The target is a GvpL/GvpF family gas vesicle protein from Streptomyces: MTEVITYAYAVARDTDGVLEAELSGLPGVADAPVHLVHTRHCDDEVAAASPVPAQDFQEAALRTHLEDLDWLESVARAHHRVIEALAARTTVLPLRLATVVAA

The starting binder is a nanobody, numbered sequentially along its chain: QVQLVESGGGLVQAGGSLRLSCTASGRTRGISEIAWFRQAPGKERDRVSAIAIYGDYTWYHDSVKGRFTISRDNAKNTVYLQMNSLKPEDTAVYYCAAEAVPPWDGGSDYDYWGQGTQVTVSS

In silico complex, binder last:
Amino acid sequence: MTEVITYAYAVARDTDGVLEAELSGLPGVADAPVHLVHTRHCDDEVAAASPVPAQDFQEAALRTHLEDLDWLESVARAHHRVIEALAARTTVLPLRLATVVAA
Amino acid sequence: QVQLVESGGGLVQAGGSLRLSCTASGRTRGISEIAWFRQAPGKERDRVSAIAIYGDYTWYHDSVKGRFTISRDNAKNTVYLQMNSLKPEDTAVYYCAAEAVPPWDGGSDYDYWGQGTQVTVSS
Repeated sequence: MTEVITYAYAVARDTDGVLEAELSGLPGVADAPVHLVHTRHCDDEVAAASPVPAQDFQEAALRTHLEDLDWLESVARAHHRVIEALAARTTVLPLRLATVVAA
Repeated sequence: QVQLVESGGGLVQAGGSLRLSCTASGRTRGISEIAWFRQAPGKERDRVSAIAIYGDYTWYHDSVKGRFTISRDNAKNTVYLQMNSLKPEDTAVYYCAAEAVPPWDGGSDYDYWGQGTQVTVSS
């Protein structure tokens, strides 16, 4: 069974409640779907995130992947694609590349 | 550890151009983004532009959009800020800063900073 952890892209404002539908079909890091999670901060604040395999994104794996330029480029392109899609629609606070949260 | 060195600052007349360089050395493999900041006397340090080291992402503050262009040469570990149509309001110390893939032991938004280069735009 492959354990997943959370890859976080950004914090954003979803005033209209339509932001997730507008992101439908957008592939995230590792081709994972992009979801919105409400923060506990306020009602219209969301975090954009994807579920990613722990075996590829946990600390030890990330340290190894820092040696792999093709992997870094693919993650960075997906990361920024999600940020740009959000920024086209709302106010965005981008998170740094490879921000992950254990489950 | 990463060291950042800025160069290319100086005195220029309004309407002129300068090109700033930020060269990174040390363990640069983990650097994911380089940004330029500027700080005028008595003001807070403001983010001017940023470029991803991997991929094609760039960002510009509205006050410089259309006038400044950020670019990179990964082979030289160097990021450039081409500043055109300079105004007296662009006068500041310009800093480059680098964001690394987050270390598991924490860190700030930008992990490494250069010492800055003065840009002075006279009227």

Every structure and outcome here is a computed prediction, with nothing measured in a lab.

## Candidate 1: CDR3

Is Gly107Pro deleterious to predicted binding?

Result: No, it is about neutral. Glycine only grazes the target's loop residue Arg96, and proline finds no lasting contact. The starting nanobody remains the parent.

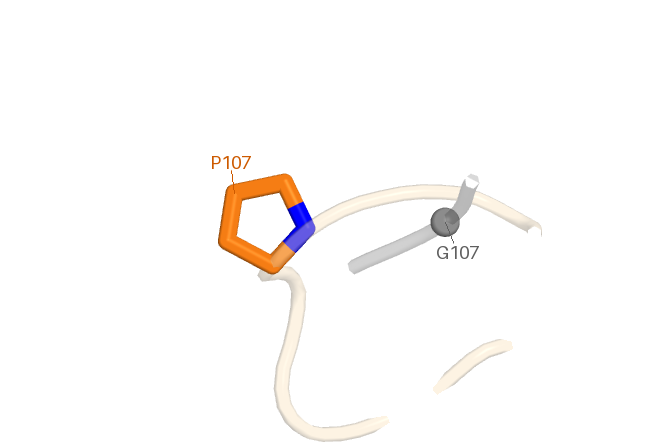
Gly107Pro, with old in gray and new in orange; no target residue (blue elsewhere) is near enough to draw. Each close-up shows one of several predicted models, with close polar atoms joined by dashes; the text follows the consensus of the predictions, so the two can differ.

## Candidate 2: CDR2

Does Tyr54Arg impair modelled binding?

Result: Yes, and the parent stays. Tyrosine rests against Leu72 on a target helix, whereas the mutant cannot be placed reliably. A charged side chain probably suits that hydrophobic spot poorly.

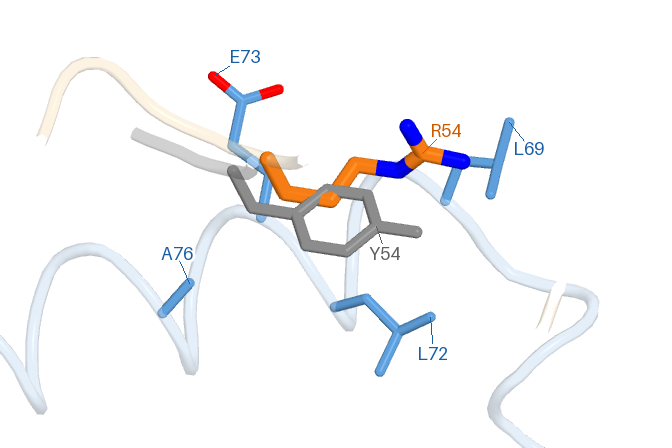
Tyr54Arg beside target Leu69, Leu72, Glu73 and Ala76.

## Candidate 3: CDR2

Does Asp56Arg/Tyr57Glu do anything to predicted binding?

Result: Yes, it weakens it greatly and is discarded. In the parent, Asp56 forms a salt bridge with target Arg77, and Tyr57 lies against target His80 and Glu84. The mutant's placement is uncertain, plausibly because both mutations bring like charges together.

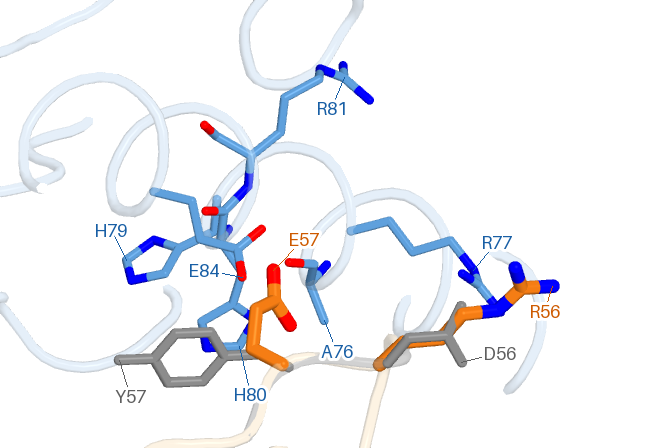
Asp56Arg/Tyr57Glu overlaid on the parent's pose, near target Arg77, His80 and Glu84.

## Candidate 4: CDR3

Is Pro103Arg expected to be deleterious to binding?

Result: Yes, so it is dropped. Proline only brushes target Arg96, yet the mutant has no dependable pose. Lost loop rigidity or repulsion between the arginines could be responsible.

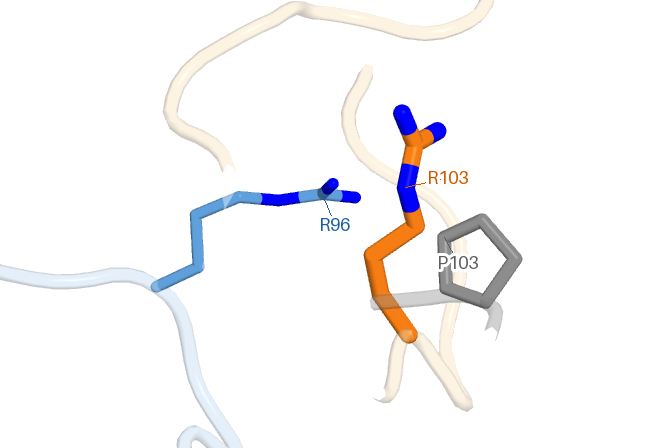
Pro103Arg beside target Arg96.

## Candidate 5: CDR3

Does Trp104Arg/Ser108Phe impair predicted binding?

Result: No, it improves it and becomes the parent. Serine hardly reaches target Arg96, while phenylalanine settles against target Leu93 and Leu95. Binder position 104 gives up target Glu59, which binder Pro102 now meets, and binder Ala100 loses its hydrogen bond to Arg96. Covering the leucines may outweigh the losses, though neither mutation is tested alone.

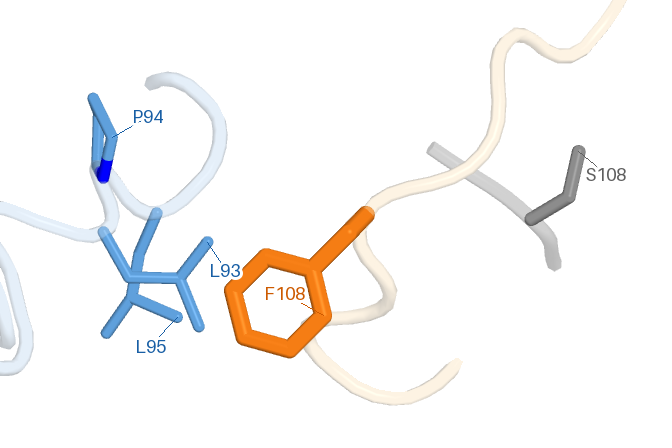
Ser108Phe beside target Leu93, Pro94 and Leu95.

## Candidate 6: CDR2 and CDR3

Does Asp56Gln/Phe108Asp change modelled binding at all?

Result: Yes, it weakens it, and the parent stands. Glutamine still touches target Arg77 but cannot keep the salt bridge, and aspartate abandons target Leu93 and Leu95. Either loss could explain the decline, which comes despite new polar contacts elsewhere.

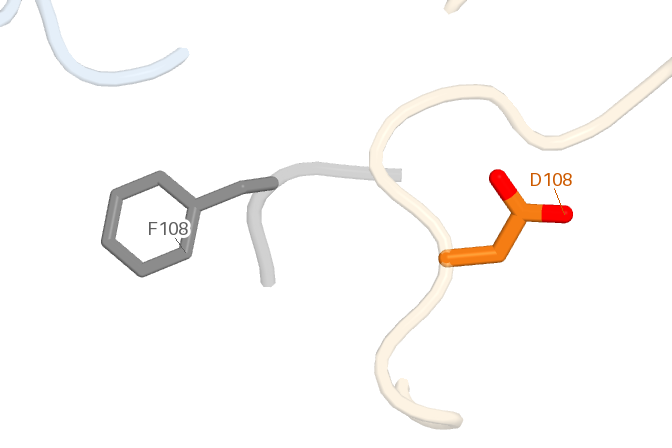
Phe108Asp, with no target residue close enough to show.

## Candidate 7: CDR1

Is Gly30Ala deleterious to computed binding?

Result: Yes, so glycine stays. Both residues merely skim target Leu66, and the contacts leave the decline unexplained.

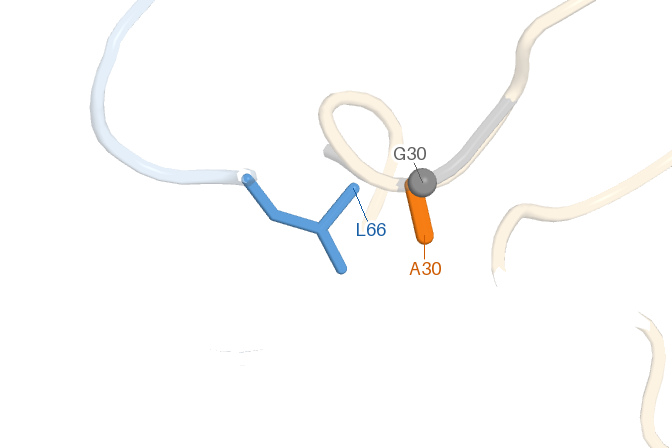
Gly30Ala beside target Leu66.

## Candidate 8: CDR3

Is Pro102Leu predicted to impair binding?

Result: No, it improves it and is carried forward. Proline meets the target's helical Glu59 and Arg63, while leucine meets Leu62 and Arg63, probably a better hydrophobic match. Backbone hydrogen bonds also form from binder Gly55 to target Glu73 and from binder Ala100 to target Arg96.

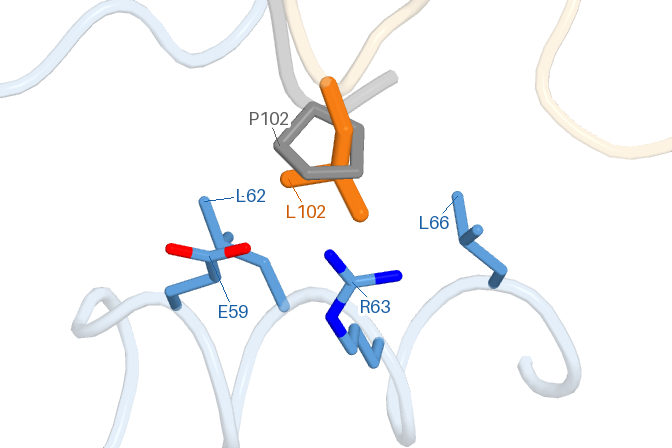
Pro102Leu among target Glu59, Leu62, Arg63 and Leu66.

## Candidate 9: all three CDRs

Does Arg29Asp/Tyr54Glu/Gly106Arg do anything to computed binding?

Result: Yes, it weakens it severely and is rejected. The parent's Arg29 touches target Leu66 and pairs with Glu67, its Tyr54 lies against target Leu72 and Glu73, and its Gly106 has no stable partner. No trustworthy pose emerges for the mutant, perhaps because the new acids repel those glutamates.

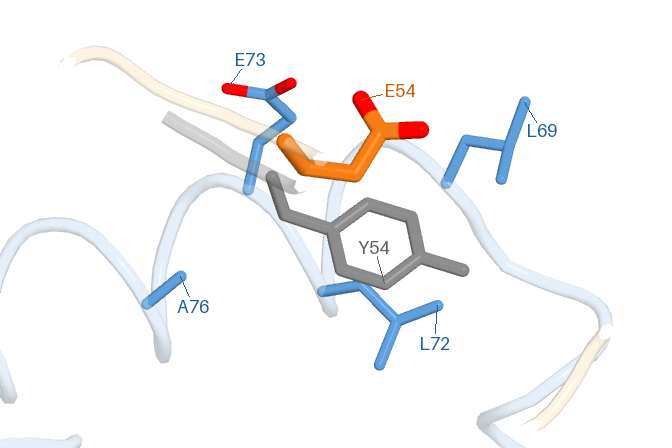
Tyr54Glu overlaid on the parent's pose, near target Leu72 and Glu73.

## Candidate 10: CDR2 and CDR3

Is Gly55Ala/Leu102Gln deleterious to modelled binding?

Result: Yes, strongly, and the parent is kept. Alanine trades glycine's hydrogen bond to target Glu73 for contact with Ala76 and Arg77. Polar glutamine leaves target Leu62 and Arg63 and only brushes the target's loop. Either change could be costly.

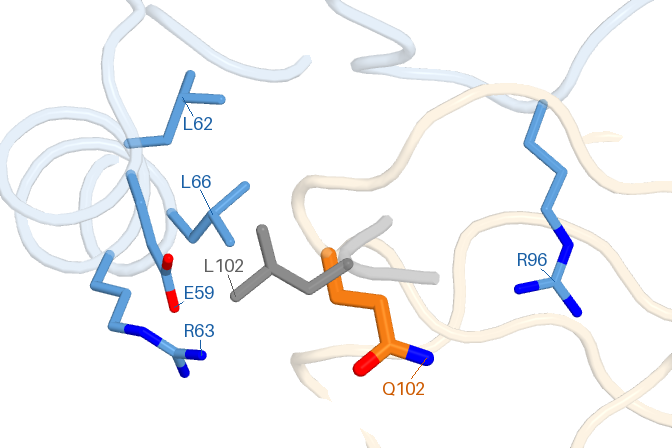
Leu102Gln with target Leu62, Arg63 and Arg96.

## Candidate 11: CDR3

Does Glu99Gln/Gly107Pro impair predicted binding?

Result: No, it improves it, giving a new parent. Glutamine leans on target Arg96 just as glutamate does. Where glycine grazes Arg96, proline makes a backbone-to-backbone hydrogen bond with it and contacts target Leu95, and binder Gly106 also gains a hydrogen bond to Arg96. Gly107Pro is neutral in the starting nanobody, so any benefit from it may depend on Glu99Gln or the intervening mutations.

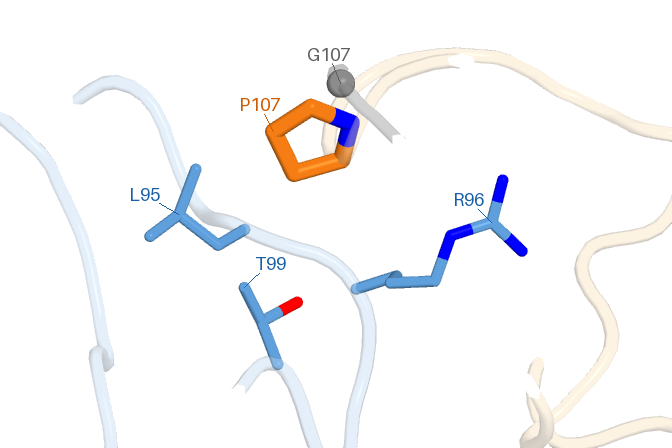
Gly107Pro beside target Leu95, Arg96 and Thr99.

## Candidate 12: CDR2 and CDR3

Does Tyr54Val/Val101Ile affect predicted binding at all?

Result: Yes, it weakens it and is set aside. Binder position 54 keeps target Leu72 and adds Glu73 and Ala76, while position 101 keeps target Leu66 and adds Leu72 and Leu97. The added contacts do not explain the loss, though the aromatic ring may be missed.

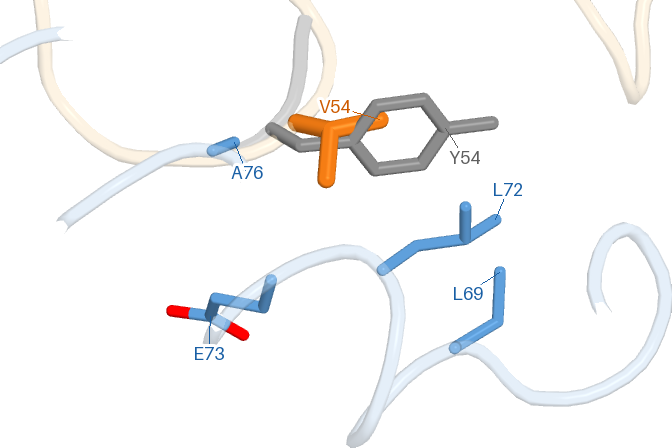
Tyr54Val near target Leu72, Glu73 and Ala76.

## Candidate 13: CDR3

Is Asp105Gly/Gly106Val/Asp109Glu deleterious to computed binding?

Result: No, it is advantageous and becomes the parent. Before and after, binder position 105 skims target Arg96, and positions 106 and 109 make backbone hydrogen bonds to it. The gains lie nearby, where binder Val101, Leu102 and Pro107 pick up target Leu97, Glu59 and Thr99, respectively. Together the mutations may seat the loop better.

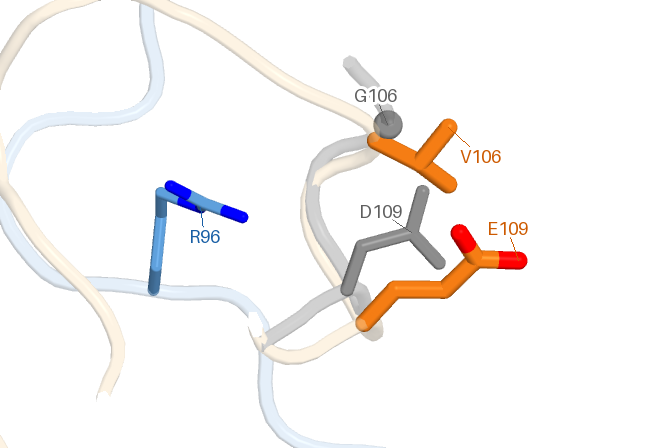
Gly106Val/Asp109Glu beside target Arg96.

## Candidate 14: CDR2

Does Tyr54Leu/Asp56Ser impair modelled binding?

Result: Yes, greatly, so neither mutation is kept. Leucine retains tyrosine's contact with target Leu72 and adds Leu97, but serine forfeits the salt bridge to target Arg77. The lost charge pair is a plausible cause, as is the lost ring.

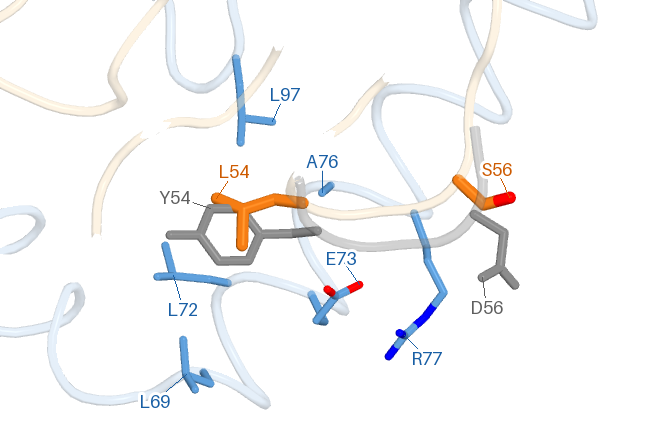
Tyr54Leu/Asp56Ser near target Leu72, Arg77 and Leu97.

## Candidate 15: CDR2 and CDR3

Does Gly55Gln/Gly105Arg do anything to predicted binding?

Result: Yes, it weakens it sharply, and the parent stays. Binder Gly55 lightly touches target Glu73 and Arg77, and binder Gly105 grazes target Arg96. The mutant cannot be placed with confidence, possibly because long side chains crowd these turns or the arginines repel.

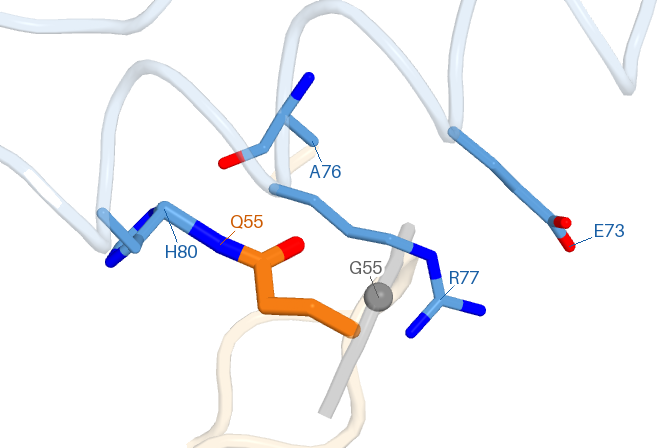
Gly55Gln near target Glu73, Ala76, Arg77 and His80.

## Candidate 16: CDR2 and CDR3

Is Tyr57Gly/Gly105Ala deleterious to modelled binding?

Result: Yes, severely, and it is dropped. Without its ring, binder position 57 scarcely reaches target His80 and Glu84. Position 105 still only skims target Arg96, but binder Val106 loses its hydrogen bond there. The missing tyrosine seems the likelier cause, though it is not isolated, and new framework contacts do not compensate.

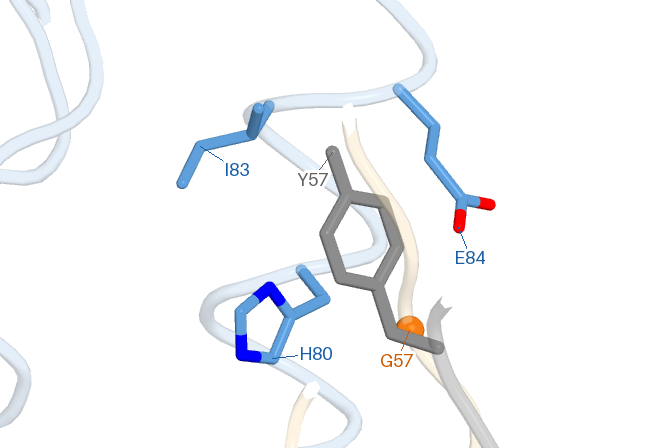
Tyr57Gly beside target His80, Ile83 and Glu84.

## What does this target want?

Candidate 13 is the best design, predicted to bind far better than the start: QVQLVESGGGLVQAGGSLRLSCTASGRTRGISEIAWFRQAPGKERDRVSAIAIYGDYTWYHDSVKGRFTISRDNAKNTVYLQMNSLKPEDTAVYYCAAQAVLPRGVPFEYDYWGQGTQVTVSS

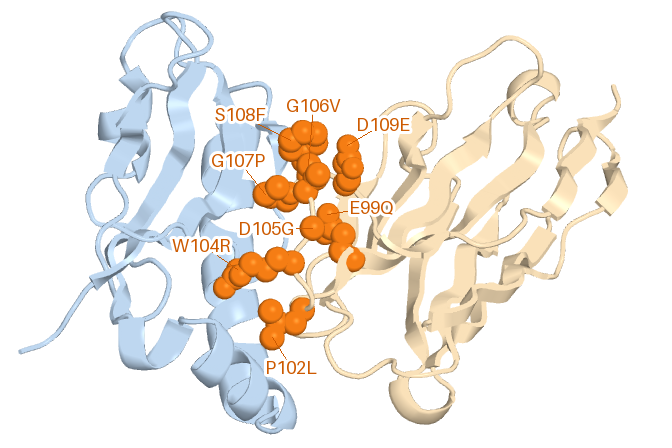
The final complex, with target pale blue, binder pale orange and mutated side chains as orange spheres.

The retained mutations, Glu99Gln/Pro102Leu/Trp104Arg/Asp105Gly/Gly106Val/Gly107Pro/Ser108Phe/Asp109Glu, all lie in CDR3. The predictions favor a loop that surrounds target Arg96, using backbone hydrogen bonds from binder Ala100, Val106, Pro107 and Glu109 and a salt bridge from Asp111. They also favor hydrophobic binder side chains on the target's leucines: Val101 on Leu66 and Leu97, Leu102 on Leu62, and Phe108 on Leu93 and Leu95.

Along the target's helices, they favor keeping the binder's charge partners, Arg29 for Glu67 and Asp56 for Arg77, and its aromatic rings, Tyr54 on Leu72 and Tyr57 on His80 and Glu84. They disfavor facing like charges, putting polar residues at binder positions 102 and 108, and enlarging binder Gly30, Gly55 or Gly105, although much of that evidence comes from combined mutations.